# Designing a minibinder against a strand edge of 3-dehydroquinate dehydratase

This site on bacterial 3-dehydroquinate dehydratase poses a mixed chemical problem. An exposed β-strand edge offers polar backbone groups, while aromatic, aliphatic and charged side chains lie around it, and a binder has to accommodate them all with one fold.

Target sequence: MSTKNKILILNGPNLNLLGKREPTIYGSQDFESYFEEIKQKYEEVAELYYFQSNIEGEMIDKIHEIGFDFDGIVLNAGAYTHTSIAIADALAAVTTPTIEVHISNVHKREAFRHKSYLSANCVGVMAGFGLYGYQMAIDFLLQQQ

Starting minibinder, 67 residues: HRRRLDLDVIEIIVADGGFELRARRPLDPRFIEAFARLAQRAVAGEPERVRAELRALLERYRAELRR

Co-folded model of the target and the binder:
Amino acid sequence: MSTKNKILILNGPNLNLLGKREPTIYGSQDFESYFEEIKQKYEEVAELYYFQSNIEGEMIDKIHEIGFDFDGIVLNAGAYTHTSIAIADALAAVTTPTIEVHISNVHKREAFRHKSYLSANCVGVMAGFGLYGYQMAIDFLLQQQ
Amino acid sequence: HRRRLDLDVIEIIVADGGFELRARRPLDPRFIEAFARLAQRAVAGEPERVRAELRALLERYRAELRR
């Protein structure tokens, strides 16, 4: 097969600080370094792309940009998970399937964090597996092809 | 149509509209990959067979960690 699957990893607010704060909770590895590791791991089977923004509209624009061409989105929307109807609508409007990822288990936190506006428009949710959750999502998306 | 596998440490829900895989508590990094592989098999439609393997993996996990 000469055509590789294209998968976007899309991180929302504050995830650009992973590895710089709270390293005892999330480890000392920043996400950019982790992304390079998994990009290498999947090099033969997938083209991995990364985008992070704290800005809701930029996330929406990115979803629109690739959402009719890419084979998958691995989405960690941060707090927008619990508040953004706009991102939910963007996911519903495009054809690219999305898996929702959370580094920690959000159901052990405040009641308002138990609600995801996004998961109804995602093919699955993976929560509480740390950074490995991203690889789980990639593996799932590649198996569905 | 909904199936649920809940083993203290990991919850797996498979339904017509999608799936949920959740670790109920932080997992030792040495075991995350093994748990994840079994969870993916459960999502693929083998929940009863995977239940026995998950119990076995959980017993090894508890024994190695010593609390």

The binder's third strand pairs with that edge, its Phe19, Leu21 and Ala23 forming backbone hydrogen bonds along target Val123, Val125 and Ala127. The binder's first helix lies against target Tyr132 and Met136. Every structure and outcome here is a computer prediction, and none is measured. Each trial applies its edits to the current lead, the best binder so far.

## Trial 1: Gly17Ile/Ala36Phe

Gly17Ile/Ala36Phe makes predicted binding much weaker. In the current lead, loop residue Gly17 grazes target Cys122, and helix residue Ala36 sits against target Tyr132 and Met136. The variant cannot be placed reliably. Crowding at the helix or lost glycine flexibility in the loop could be responsible, and the starting design stays.

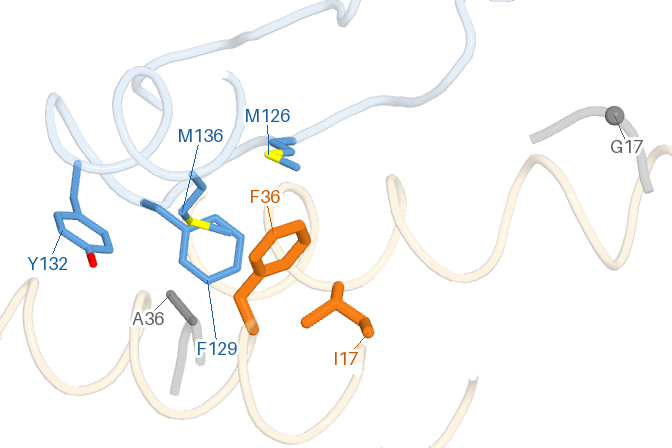
Gly17Ile/Ala36Phe overlaid on the earlier pose, with old side chains gray, new ones orange, and target Met126, Phe129, Tyr132 and Met136 blue. Throughout, dashed lines are the polar contacts of just the one model drawn; the text follows the consensus of the predictions, so the two can differ.

## Trial 2: Glu20Thr/Leu27Phe

With Glu20Thr/Leu27Phe, predicted binding is weaker, and both edits are dropped. Strand position 20 still meets target Val125, loop position 27 still meets target Phe129, and binder Arg22 adds a contact with target Asn105. The contacts do not explain the decline.

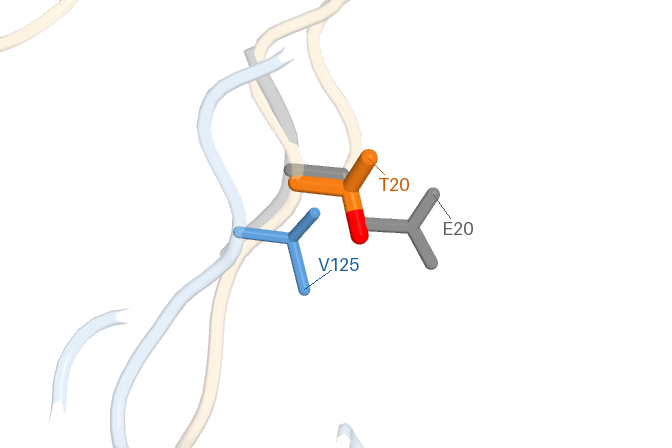
Glu20Thr beside target Val125.

## Trial 3: Val43Leu

Val43Leu gives weaker predicted binding and is not kept. On the binder's first helix, valine only just reaches target Phe140, whereas the longer leucine rests against it. The cost is not apparent from the contacts, but an added hydrophobic contact evidently does not guarantee a gain.

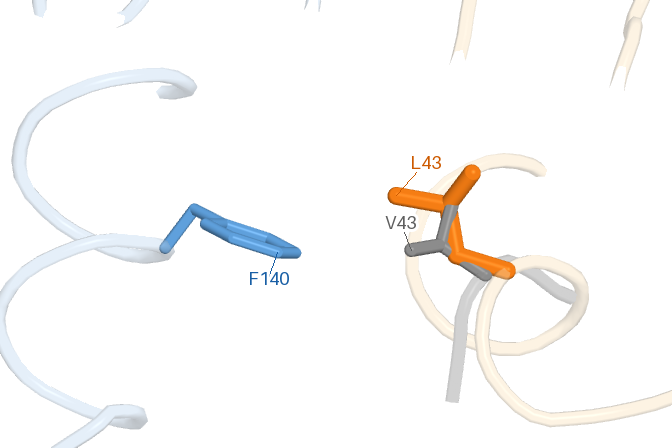
Val43Leu beside target Phe140.

## Trial 4: Leu21Tyr/Gln40Arg

After Leu21Tyr/Gln40Arg, predicted binding is much weaker. Binder Leu21 lies against target Met126 and Phe129, while helix residue Gln40 hydrogen-bonds to the backbone of target Met136. The variant has no dependable binding geometry and is discarded. Tyrosine may be too bulky and polar for this nonpolar spot, although the new arginine could also be responsible.

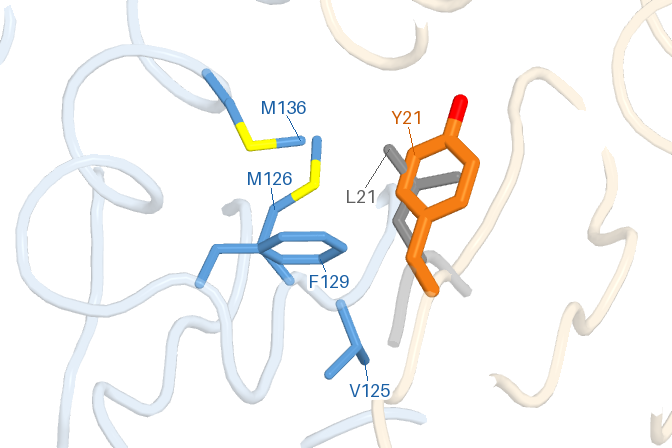
Leu21Tyr with target Val125, Met126, Phe129 and Met136.

## Trial 5: Phe19Glu

Phe19Glu leaves predicted binding much weaker, so the current lead stands. From the pairing strand, the phenylalanine covers target Val123, Gly124, Met126 and Phe140. With glutamate, no credible complex emerges. A likely reason is the cost of stripping water from a carboxylate on a nonpolar patch that offers no countercharge.

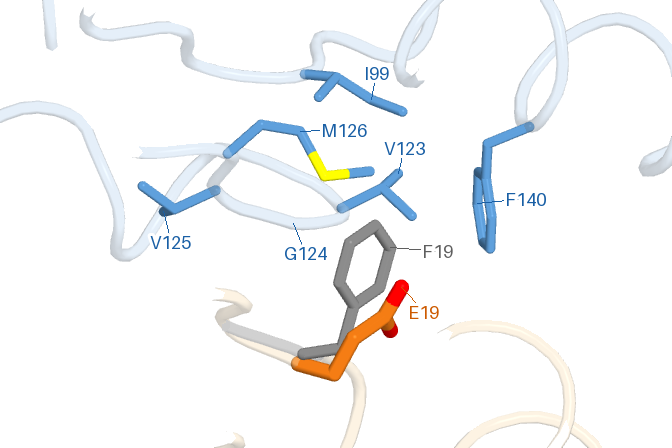
Phe19Glu with target Ile99, Val123 through Met126, and Phe140.

## Trial 6: Phe19Glu/Glu20Met

For Phe19Glu/Glu20Met, predicted binding is again much weaker, and neither edit is kept. Replacing binder Glu20, which touches target Val125, restores the original net charge, yet the binder's placement remains uncertain. This suggests that the trouble with Glu19 is local chemistry more than overall charge.

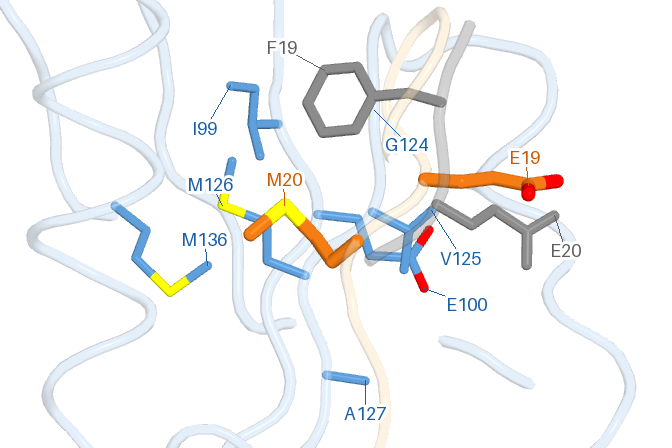
Phe19Glu/Glu20Met overlaid on the earlier pose, near target Ile99, Gly124 through Ala127, and Met136.

## Trial 7: Phe19Met

Phe19Met results in weaker predicted binding and is set aside. Methionine preserves the backbone hydrogen bonds and the contacts with target Gly124, Met126 and Phe140, but no longer nestles against Val123. Binder Leu21 picks up target Met136. A flexible hydrophobic chain appears to be only a partial substitute for the broad ring.

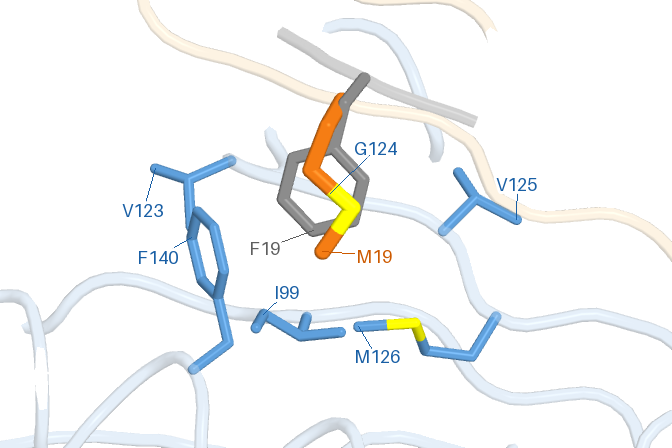
Phe19Met among target Ile99, Val123 through Met126, and Phe140.

## Trial 8: Phe19Ile/Glu33Tyr

Combining the edits Phe19Ile/Glu33Tyr makes predicted binding much weaker. They replace the ring over target Met126 and Phe140 and the helix glutamate beside target Tyr132, leaving no trustworthy arrangement to inspect. Branched isoleucine may fit the patch poorly, but its effect cannot be separated from that of tyrosine. Both are dropped.

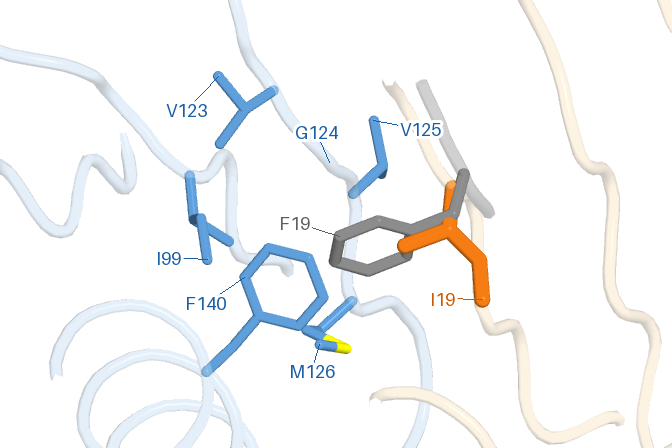
Phe19Ile near target Ile99, Val123 through Met126, and Phe140.

## Trial 9: Phe19Ile/Leu21Phe

With Phe19Ile/Leu21Phe, predicted binding is much weaker, and the current lead is unchanged. Both original side chains touch target Met126 from the same face of the binder strand. Moving the ring from position 19 to 21 preserves hydrophobicity but leaves the complex unresolved, which suggests that the shape at each position matters.

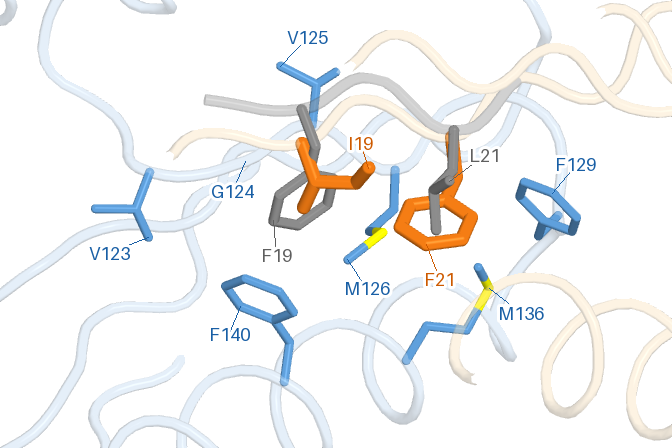
Phe19Ile/Leu21Phe with target Val123 through Met126, Phe129, Met136 and Phe140.

## Trial 10: Ile32Asp

Ile32Asp produces much weaker predicted binding and is rejected. Isoleucine on the binder's first helix leans against target Tyr132, while the aspartate variant finds no convincing position. A short, charged side chain probably removes nonpolar cover from that ring and may also destabilize the helix.

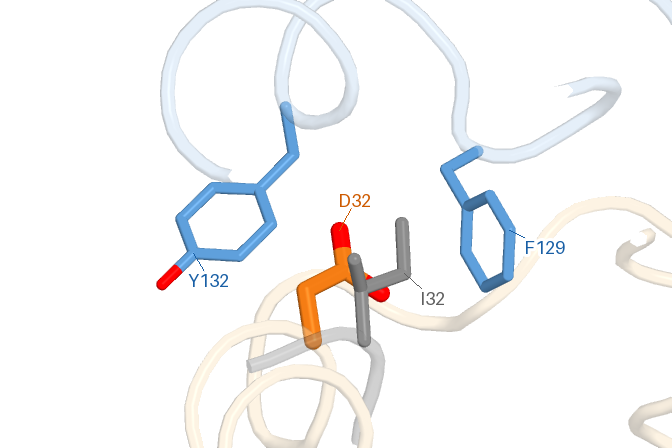
Ile32Asp near target Phe129 and Tyr132.

## Trial 11: Arg24Tyr/Glu33Lys

Arg24Tyr/Glu33Lys comes out weaker in predicted binding, so neither edit carries forward. Loop position 24 remains at the fringe of target Asn105 and Lys108, and helix position 33 still meets target Tyr132 despite its reversed charge. These contacts offer no clear explanation.

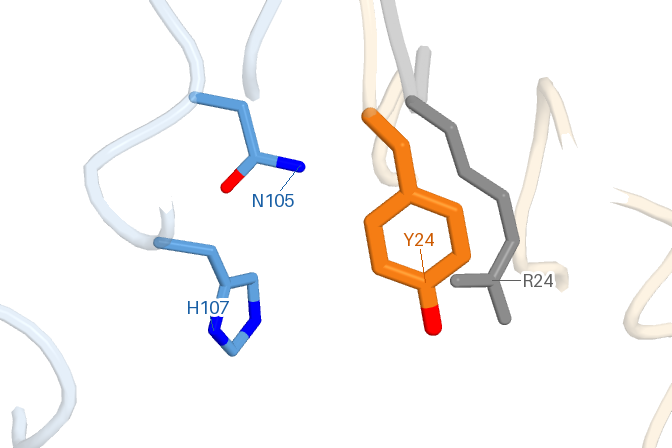
Arg24Tyr near target Asn105 and His107.

## Trial 12: Phe19Ala

With Phe19Ala, predicted binding is weaker, and phenylalanine stays. Alanine retains the backbone hydrogen bonds to target Val123 and Val125 but loses all the ring's packing. Binder Gln40 also loses its hydrogen bond, while binder Leu21 and Ile32 gain target Met136 and Phe129, respectively. Leaving this patch uncovered seems less costly than putting glutamate on it.

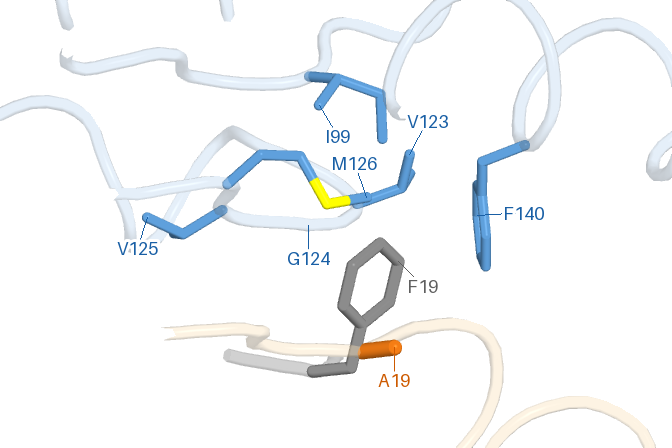
Phe19Ala with target Ile99, Val123 through Met126, and Phe140.

## Trial 13: Leu21Val/Ala44Phe

Leu21Val/Ala44Phe makes predicted binding stronger and becomes the current lead. Valine, well suited to strands, keeps the backbone pairing and the contact with target Phe129 but gives up target Met126. On the helix, Ala44 has no consistent partner, whereas Phe44 reaches target Phe140, Gln143 and Gln144.

Binder Phe19 adds target Ile99. Binder Gln40 meets target Phe140 and moves its hydrogen bond from target Met136 to Gln143. The extended helix interface plausibly helps, but neither edit is tested alone.

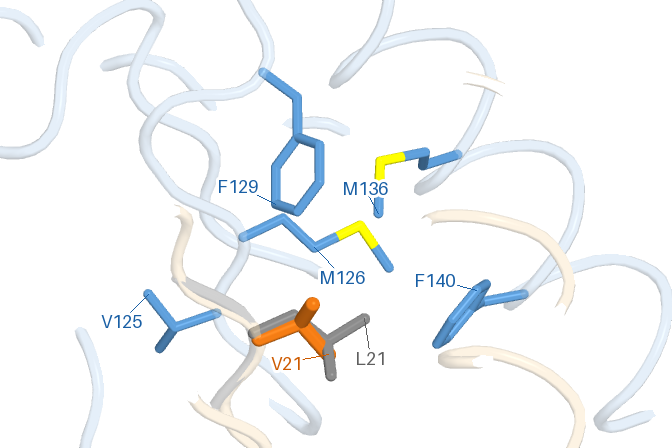
Leu21Val with target Val125, Met126, Phe129, Met136 and Phe140.

## Trial 14: Glu20Asp/Glu33Met

Following Glu20Asp/Glu33Met, predicted binding is much weaker, and the pair is dropped. The shorter Asp20 nearly loses target Val125, while Met33 stays against target Tyr132. Binder Ile32 gains target Phe129, but binder Gln40 loses target Phe140 and Gln143, including the hydrogen bond. Either edit may shift how the helix sits.

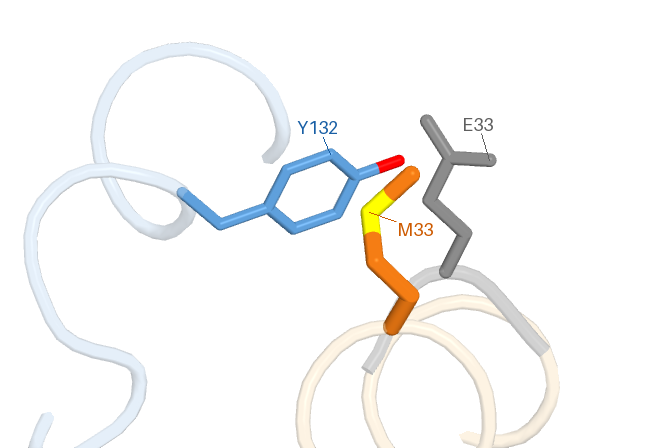
Glu33Met beside target Tyr132.

## Trial 15: Arg22Tyr

Arg22Tyr yields stronger predicted binding and joins the current lead. The arginine, on the pairing strand, hydrogen-bonds to target His107. Tyrosine instead lies against target Arg109, Arg113, Val125 and Ala127. The gain belongs to this single edit, probably because a neutral ring covers nonpolar surface while removing a positive charge near the target's arginines.

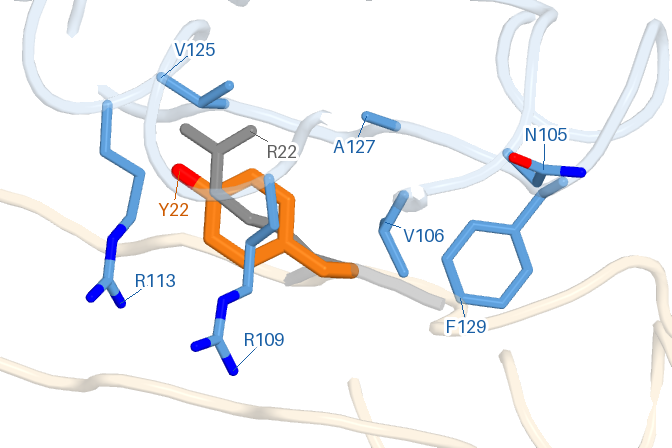
Arg22Tyr among target residues including Arg109, Arg113, Val125 and Ala127.

## Trial 16: Ala23Leu/Gln40Leu

With Ala23Leu/Gln40Leu, predicted binding is stronger, and both edits are kept. Like alanine, Leu23 hydrogen-bonds to the backbone of target Ala127 and touches Gly128 and Phe129. Leu40 gives up the hydrogen bond to target Gln143 and spans target Met136 and Phe140, a nonpolar surface that plausibly suits leucine. Target Phe129 exchanges binder Ile10 and Leu27 for binder Ile32 and Ala36. Either edit, or both, may account for the gain.

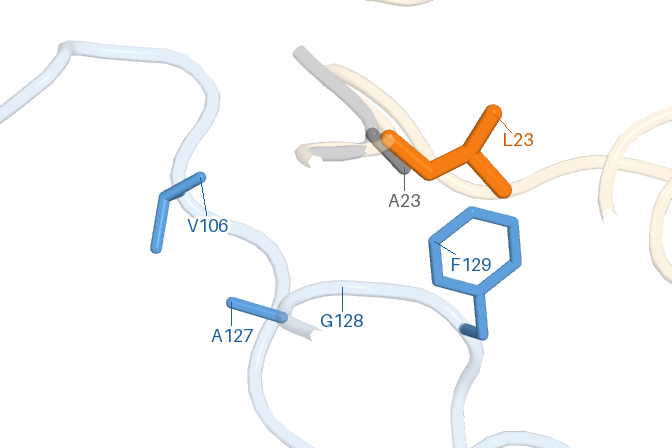
Ala23Leu with target Val106, Ala127, Gly128 and Phe129.

## Trial 17: Gly18Glu/Leu23Ala

Gly18Glu/Leu23Ala leads to weaker predicted binding and is not adopted. Strand residue Gly18 skims target Val123, and glutamate adds only a faint touch on Cys122. Ala23 regains a backbone hydrogen bond to target Asn105, and binder Ile10 and Leu27 return to target Phe129, but binder Tyr22 loses target Arg113. This is consistent with a useful role for Leu23, though Glu18 may carry its own cost.

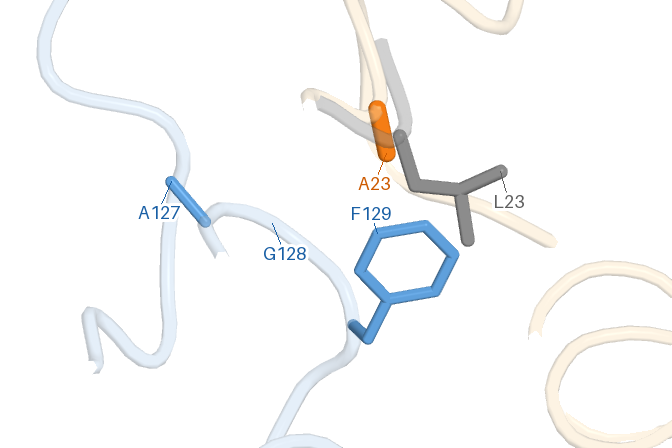
Leu23Ala beside target Ala127, Gly128 and Phe129.

## The resulting design

The best design overall is that of trial 16, carrying Leu21Val/Arg22Tyr/Ala23Leu/Gln40Leu/Ala44Phe. Its predicted binding is much stronger than the starting design's, and its interface is modelled with confidence.

Final sequence: HRRRLDLDVIEIIVADGGFEVYLRRPLDPRFIEAFARLALRAVFGEPERVRAELRALLERYRAELRR

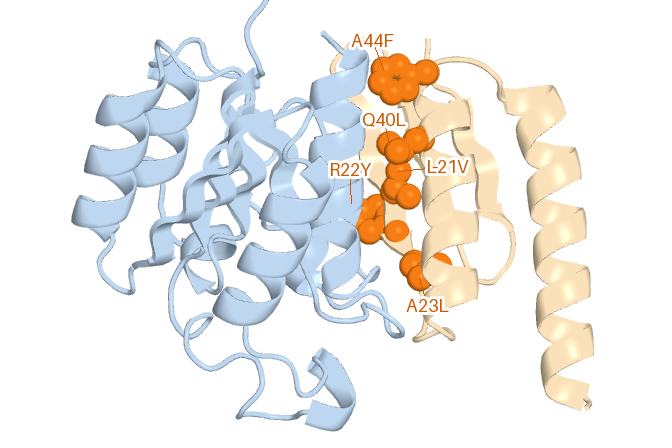
The whole final complex, with the target pale blue, the binder pale orange and side chains changed from the start as orange spheres.

## What this target wants from a binder

The predictions favor a strand paired with target Val123, Val125 and Ala127. Along it, binder position 19 does best with phenylalanine over target Ile99, Met126 and Phe140. The favored strand also has Glu20 against target Val125, a compact valine at 21, tyrosine at 22 beside target Arg113, and leucine at 23 against target Phe129. From the binder's second strand, Glu11 forms a salt bridge with target Arg109, although binder Arg24 leaves a like charge near that arginine.

Alongside the strand, the predictions favor a largely nonpolar helix face. Binder Ile32 and the small Ala36 cover target Phe129 and Tyr132, and binder Leu40, Val43 and Phe44 gather around target Phe140.

The clearest things to avoid are acidic side chains at binder positions 19 and 32, followed by a smaller residue at 19 or leucine at 43. Aromatic rings at 21 or 36 and replacements of Glu20 or Glu33 also accompany weaker predicted binding, but they appear only in paired edits, so those warnings are less certain.